Target, a luciferase-like domain-containing protein from unclassified Candidatus Rokubacteria: MGCASTASGASRSLMTARPTGCESSSAERALRRPSLIAAIDTHMCQLAGEACDGIRPHPITTRKFITEVMLPNAALGAKRAGRRLEQLEVAISPLVAVGEDDAELGERVRDVRARIAFYASTRTYRPVFDAHGWGGLVDRLHGLSTQQRWEEMPGHIPDEVLETIAVVGTYRDVARKILERYGDFATRIEFSLPVRRPGDAERLRGVIRELQGRGG

Starting design, a 72-residue minibinder: MEETDKSAKVSFNLKDDEYLRESVFQLVEDLRDEGVKVTATEDKNGTVTVEIDKDDEEGYLMLFMFKALMKR

Computed backbone of the complex, before any changes:
């Protein structure tokens, strides 16, 4: 099942941070409980609240879907088990497009737009899109998918959809944007950023420090 | 390109491409959550091969679509 697994590759930039008093990602990642549920289905959210340590909403989900659908259903399950919603882990793994300049950001946005188009074209994730009134987009992308016109699909994702699903920004503002969108309910933030050039590691450490409440 | 009687395979070069790496492993999780029998193996060069049961036609078509969408 798709609960968080031990992060692979020490040179990779998969980082975990909590909004307050958070720890490094090393020990918690190695001990991630396999009982976090990654599905968006409401019955699975209830099961997570009832019998699991929490949820890890799929990266395609949005603040609206998480707060209006997933958390209420997890709360219902928790109540059945005599638990409060505040006792659950909520691990947010947002789609992130970050660039130091316009060219790098454009490259990341293209990748994220393609990922969104992939998920928008499949029936499993339609409920997220329906919650925003984007059913027409799903229908169009599904049509293109069945015709195997795959390379055309990302162009159908408008900026509004991109920015609602993904966090788009710079190294200087991405932590603030993540916290503004998810900070009131997330117990853990998970994300990956590449470390390819001189200075990237320090930029990434800056993002992590801000998520941990030091950059405020 | 390679196919056995029971599986189809698609490979991704993930060396030094953390965005693609995250995307591929998320896809593998997604497929498993759908009940698809899928394996992912990584070699020493950073190439990850995703293998799906040939009988799961919908699953491997999703894999091929993902491969096509994520190329640069």

The target site combines a helical stretch carrying Arg115, Phe118 and Tyr119, a second around Trp150, and loops bearing His58, Pro59 and Pro194. The binder meets it with two helices. All structures and shifts in binding come from computer evaluation of predicted interfaces, not from measurement. Each candidate is compared with the parent, the best design so far. Changed residues belong to the binder, and their contact partners to the target.

## Candidate 1

In p.Asp16Gly, a loop aspartate that only grazes Arg196 loses its side chain. After this change, the binder likely binds as before. Gly16 brushes Pro194 and Arg196, while the binder's Tyr19 trades packing on Arg108 for a hydrogen bond to the Val112 backbone. The carboxylate appears dispensable, and the parent stands.

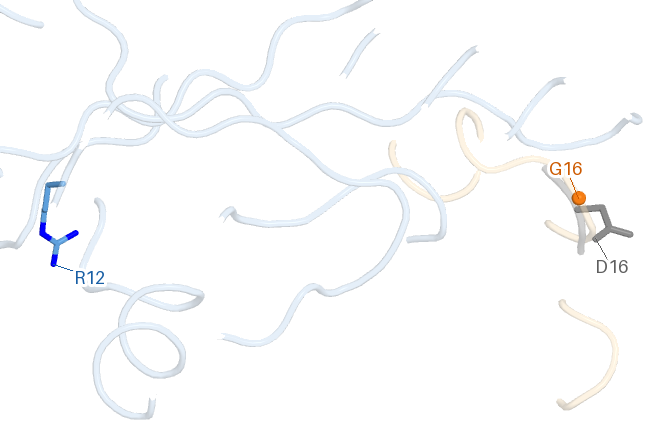
p.Asp16Gly near target Arg12, with old side chains gray, new ones orange and target residues blue in all close-ups. Only one of the repeated predictions is pictured each time, with dashes for its possible hydrogen bonds; some don't hold up in repeat predictions, and the text doesn't count them.

## Candidate 2

The change p.Tyr19Trp enlarges a first-helix ring that lies against Arg108 and Pro194. Relative to the parent, predicted binding deteriorates sharply. No reliable pose emerges, so new contacts cannot be assigned. The indole may be too bulky for this space, and Tyr19 stays.

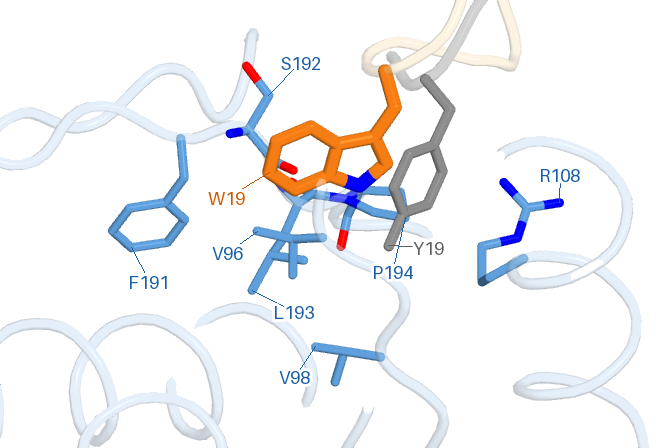
p.Tyr19Trp laid onto the parent's pose, with target Val96, Val98, Arg108 and Pro194.

## Candidate 3

In the second helix, p.Ala68Phe replaces a methyl group resting on Trp150. For this variant, we would expect stronger binding than the parent's. Phe68 keeps that contact and extends to Glu151, probably covering surface that alanine cannot reach. This becomes the parent.

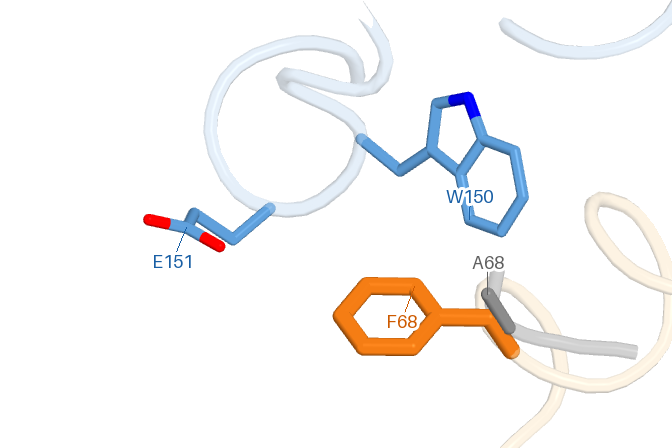
p.Ala68Phe with target Trp150 and Glu151.

## Candidate 4

The combination p.Phe68Arg/p.Leu69Glu/p.Arg72Lys alters the binder's C-terminal end. Phe68 contacts Trp150 and Glu151, Leu69 contacts Phe118 and Pro154, and Arg72 rests on Arg110, close to its like charge and that of Arg196. After these changes, the binder likely binds much more loosely, and it has no dependable pose. Placing charges against nonpolar surface is a plausible cause, though no single change can be blamed. None is kept.

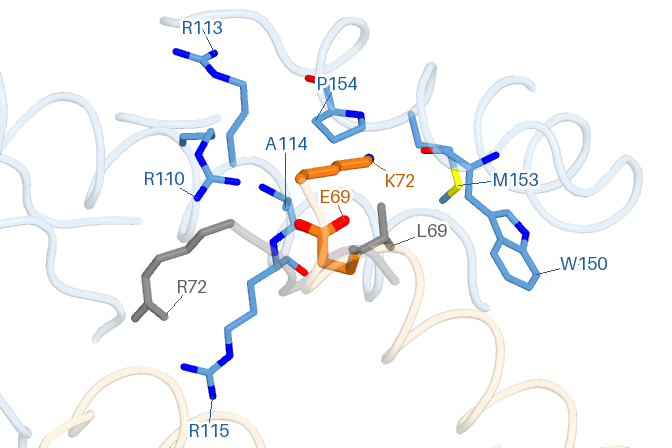
p.Leu69Glu and p.Arg72Lys laid onto the parent's pose, with target Arg110, Ala114, Trp150 and Pro154.

## Candidate 5

In p.Glu18Tyr/p.Tyr19Phe/p.Phe68Tyr, the outgoing Glu18 skims Ser13 and residues 192–194, Tyr19 rests on Val112, and Phe68 covers Trp150 and Glu151. Predicted binding persists unchanged. Tyr18 packs against Pro194, Phe19 against Asp111, Val112 and Arg115, and Tyr68 against its predecessor's partners. The binder's Met70 also reaches Ala114. Keeping similar rings at 19 and 68 may preserve the fit, although opposing effects could cancel. The parent is retained.

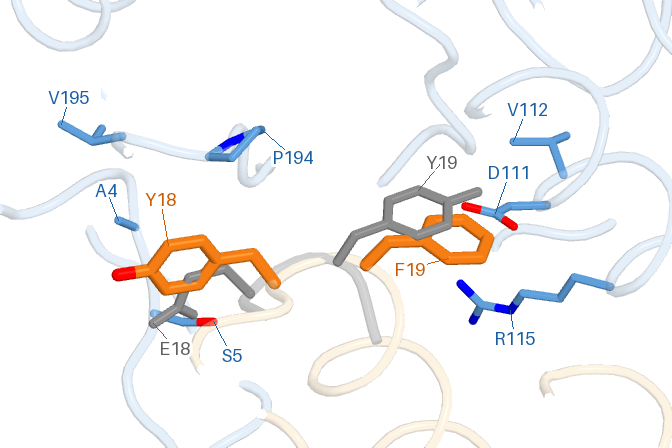
p.Glu18Tyr and p.Tyr19Phe with target Asp111, Val112, Arg115 and Pro194.

## Candidate 6

The change p.Gln26His replaces a first-helix amide lying against Pro59. We would expect this variant to bind far more weakly than the parent. His26 touches His58 and Pro59, but the pose moves. The binder loses its Glu22 salt bridge to Arg115, its Asp30 hydrogen bond to Tyr119 and its Glu34 packing on Thr124, while Asp30 gains packing on Tyr125. The rigid ring seems to displace the helix from its polar partners, so Gln26 stays.

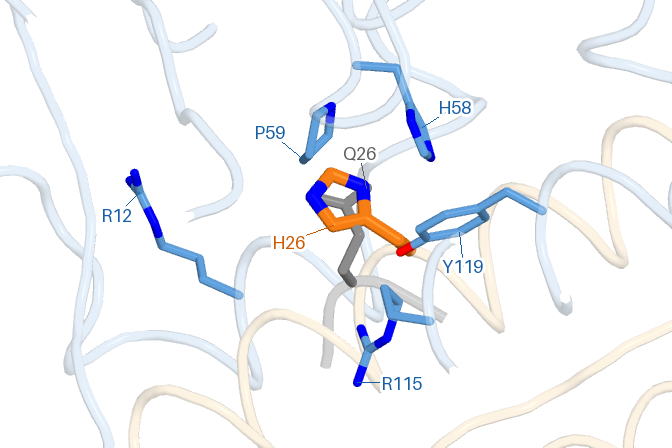
p.Gln26His with target His58, Pro59, Arg115 and Tyr119.

## Candidate 7

In p.Asp16Leu/p.Phe25Tyr/p.Glu58Gly, Asp16 makes a backbone hydrogen bond to Arg196 in the parent, while Phe25 and Glu58 have no consistent partner. After these changes, the binder likely binds far more loosely, with no credible pose. The former contacts explain little. Glycine could destabilize the second helix, or leucine could disturb the loop, but these effects are not separated. The set is discarded.

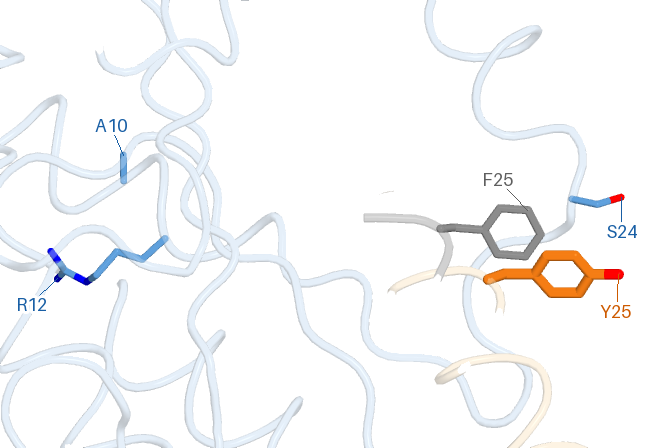
p.Phe25Tyr with target Ala10, Arg12 and Ser24.

## Candidate 8

The combination p.Ser23Ala/p.Leu27Phe/p.Leu61His spans both helices. Ser23 packs against and hydrogen-bonds to Arg115, Leu27 rests on Phe118, and Leu61 hardly reaches Trp150. Relative to the parent, predicted binding improves.

Ala23 keeps the packing without the hydrogen bond, Phe27 meets Phe118, and His61 lies against Trp150 while hydrogen-bonding to Ser145. The binder's Met70 gains Ala114. Alanine's helix preference, ring-to-ring packing and the new polar contact could each contribute. All three changes are carried forward.

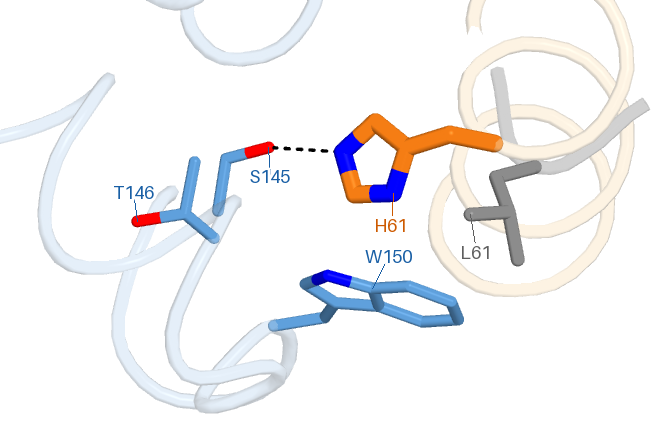
p.Leu61His with target Ser145, Thr146 and Trp150.

## Candidate 9

The change p.Asp33Ala removes a first-helix carboxylate in marginal contact with Ala38. For this variant, we would expect binding on par with the parent's. Ala33 has no lasting contact and the pose shifts, suggesting that the aspartate contributes little. The parent stands.

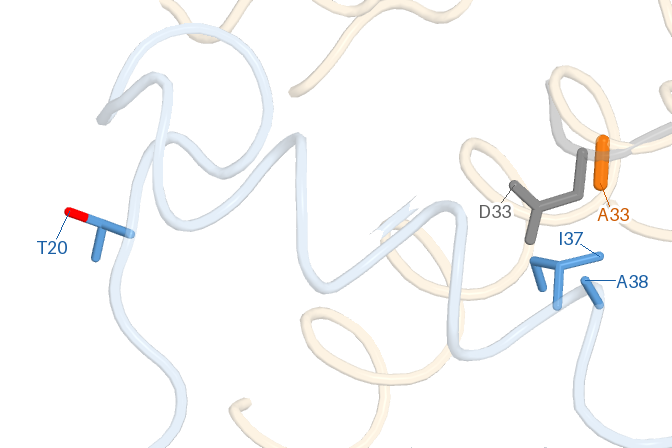
p.Asp33Ala with target Thr20, Ile37 and Ala38.

## Candidate 10

In p.Arg32Lys, the original first-helix residue has no regular target partner. After the change, the binder likely binds as before. Lys32 also finds none, consistent with a like-for-like exchange outside the interface. Arg32 remains.

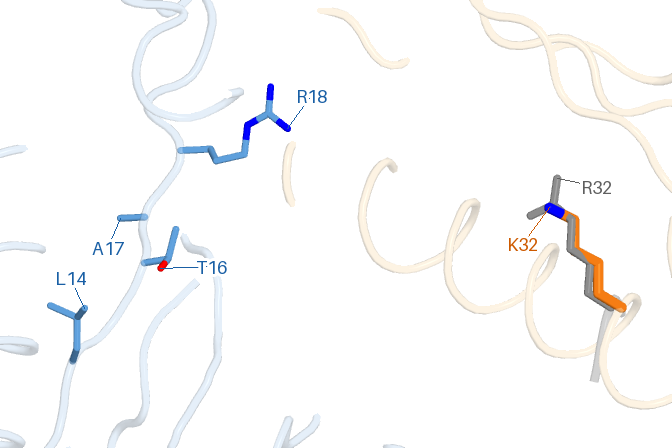
p.Arg32Lys with target Leu14, Thr16, Ala17 and Arg18.

## Candidate 11

The change p.Phe68Thr replaces the ring on Trp150 and Glu151 with a small, branched side chain. Predicted binding holds level with the parent's. Thr68 still reaches both residues. Elsewhere on the binder, Leu69 takes over the Ala114 contact from Met70, and Met65 leaves Ser145. Reaching both partners may therefore matter more than aromaticity at position 68. The parent keeps Phe68.

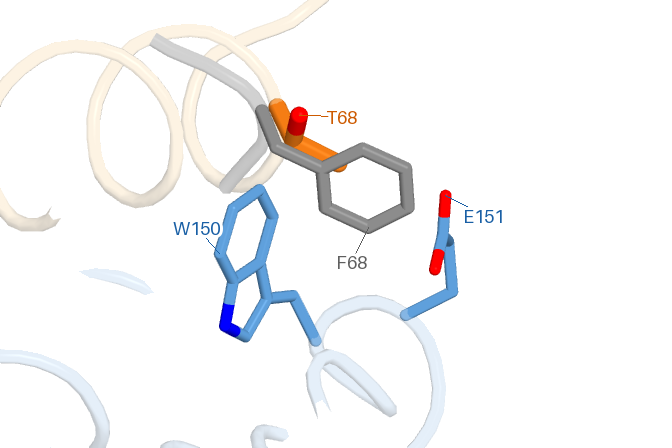
p.Phe68Thr with target Trp150 and Glu151.

## Candidate 12

In p.Met65Gln, the outgoing second-helix methionine nestles among Phe118, Ser145, Trp150 and Met153. We would expect this variant to match the parent's binding. Gln65 retains the packing on Phe118, Trp150 and Met153 and hydrogen-bonds to Ser121 and Ser145, while the binder's Met70 loses Ala114. The serines may offset the cost of burying an amide. Met65 is retained.

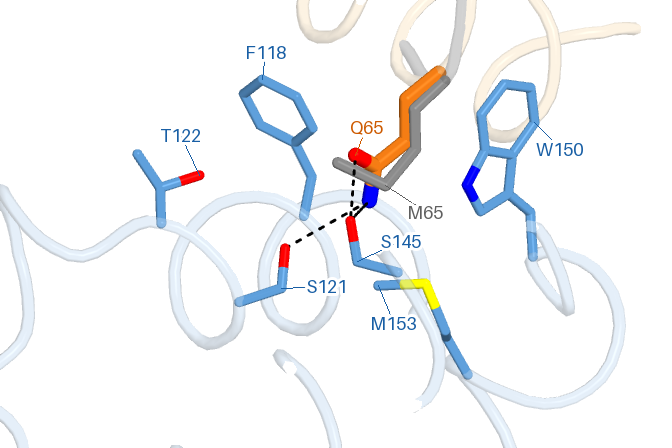
p.Met65Gln with target Phe118, Ser121, Ser145, Trp150 and Met153.

## Candidate 13

The change p.Asp16His revisits the loop residue, which in this parent just brushes Arg196. After it, the binder likely binds about as tightly as before. His16 makes a backbone hydrogen bond to Arg196, a contact that aspartate also made in an earlier parent and that needs no particular side chain. It is not adopted.

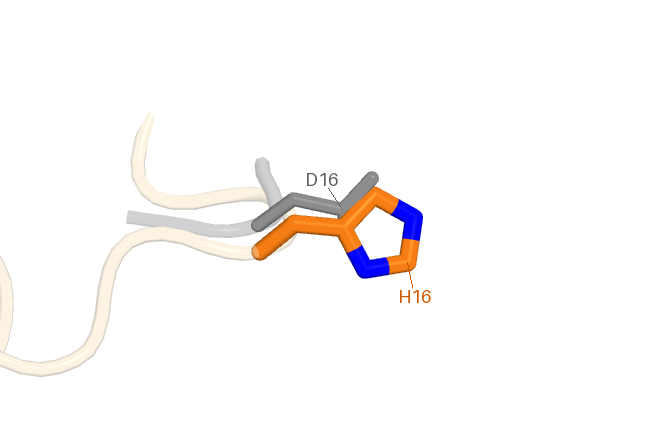
p.Asp16His, with no target residue close enough to be drawn.

## Candidate 14

In p.Phe25Tyr, a first-helix ring that now rests on Met15 gains a hydroxyl. Relative to the parent, predicted binding is essentially unchanged. The pose moves and Tyr25 has no stable partner, so the Met15 contact seems expendable. This also points toward the other changes in candidate 7, although that parent differed. Phe25 stays.

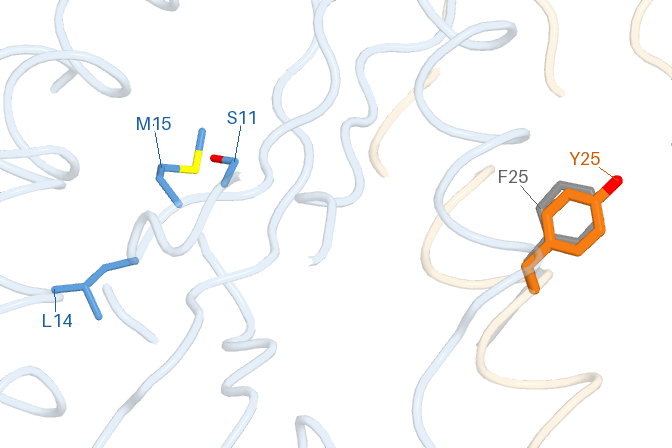
p.Phe25Tyr with target Ser11, Leu14 and Met15.

## Candidate 15

The change p.Phe64Arg puts a charged residue in place of a second-helix ring lying on Trp150. For this variant, we would expect stronger binding than the parent's. Arg64 still packs against Trp150 and adds a hydrogen bond to Gln148, although the binder's Glu34 loses its packing on Thr124. Arginine probably suits this spot because its long chain can cover the indole while its tip reaches a polar partner. This becomes the parent.

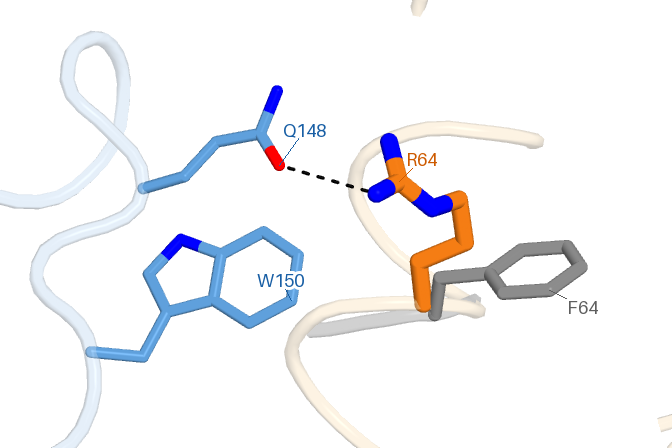
p.Phe64Arg with target Gln148 and Trp150.

## Candidate 16

In p.Asp30Ile, the original first-helix carboxylate hydrogen-bonds to His58, Tyr119 and Tyr125 and also packs against Tyr119. After the change, the binder likely binds much more loosely. Ile30 contacts Phe118, Tyr119 and Tyr125 but cannot replace those bonds, and the pose shifts.

The binder's Glu22 trades its Arg115 salt bridge for a hydrogen bond to Ser192, and its Gln26 bonds to Arg115 and Tyr119. Its Glu18 leaves Pro194, and its Tyr19 loses a hydrogen bond to the Val98 backbone. Nonpolar packing apparently cannot substitute for the polar anchor, so Asp30 stays.

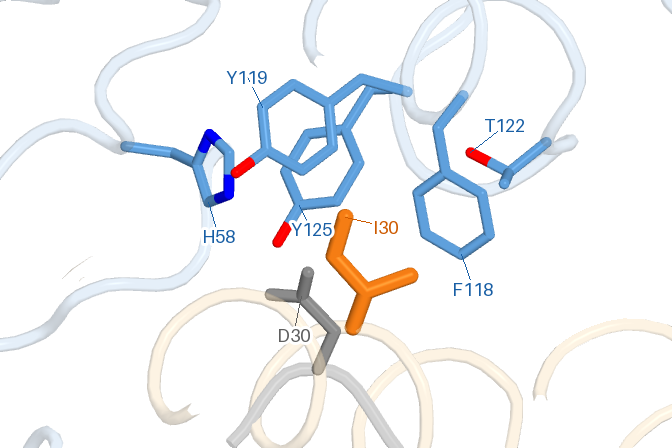
p.Asp30Ile with target His58, Phe118, Tyr119 and Tyr125.

## Candidate 17

The change p.Glu18Ile replaces a first-helix glutamate lying against Leu193 and Pro194. Predicted binding stays at the parent's level. Ile18 additionally touches Arg12 and Ser192. The binder's Glu34 regains packing on Thr124, but its Tyr19 loses the bond to the Val98 backbone. Gains and losses may balance, and Glu18 remains.

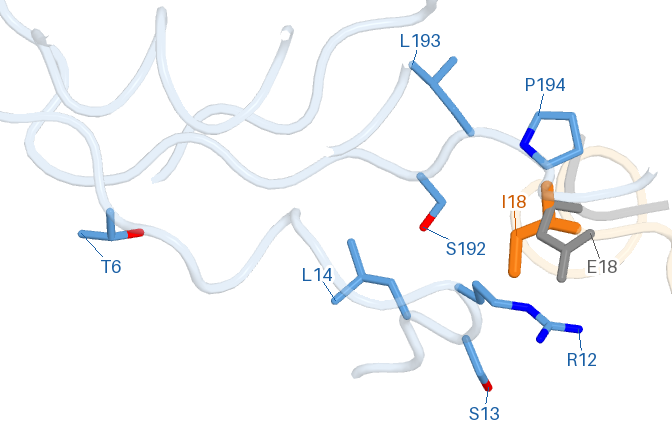
p.Glu18Ile with target Arg12, Ser192, Leu193 and Pro194.

## Candidate 18

In p.Arg32His, the arginine again has no persistent target contact. We would expect this variant to bind on par with the parent. His32 makes none either, supporting the view that this position lies outside the interface. The parent stands.

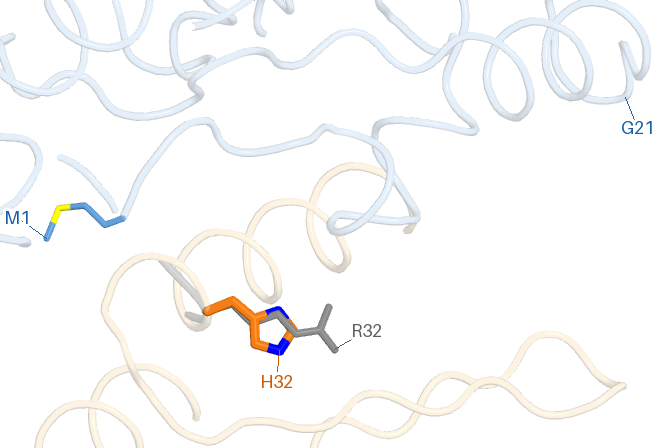
p.Arg32His with target Met1 and Gly21.

## Design and target preferences

The best design is candidate 15, which carries p.Ser23Ala/p.Leu27Phe/p.Leu61His/p.Phe64Arg/p.Ala68Phe. Its interface is modelled with confidence, and its predicted binding is far stronger than the starting design's.

Its sequence: MEETDKSAKVSFNLKDDEYLREAVFQFVEDLRDEGVKVTATEDKNGTVTVEIDKDDEEGYHMLRMFKFLMKR

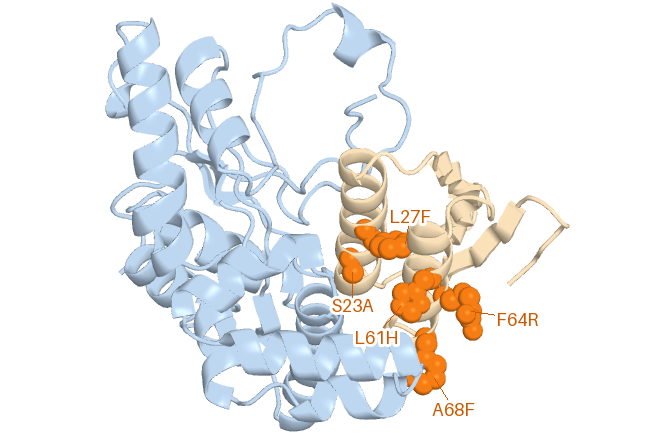
The final complex, with the target pale blue, the binder pale orange and side chains that differ from the start as orange spheres.

On the binder's first helix, the predictions favor a tyrosine-sized ring at 19 and a polar set of Glu22, Gln26 and Asp30. These face the target's Arg115, Pro59 and His58/Tyr119/Tyr125 cluster, respectively. Trp19, His26 and Ile30 each carry a large predicted penalty, even though the latter two touch the target.

Around the target's Phe118, the modelled interface uses nonpolar binder residues at 27, 62, 65, 66 and 69, with glutamine tolerated at 65. Around its Trp150, the predictions favor side chains that pack while reaching a neighbor: Arg64 to Gln148, a residue larger than alanine at 68 to Glu151, and possibly His61 to Ser145, introduced only alongside Ala23 and Phe27.

Binder positions 16, 18, 25, 32 and 33 accept the single changes tried without predicted gain. The predictions argue against combining charges at 68 and 69 with Lys72, and against the set containing Leu16 and Gly58, though neither loss is traced to one residue.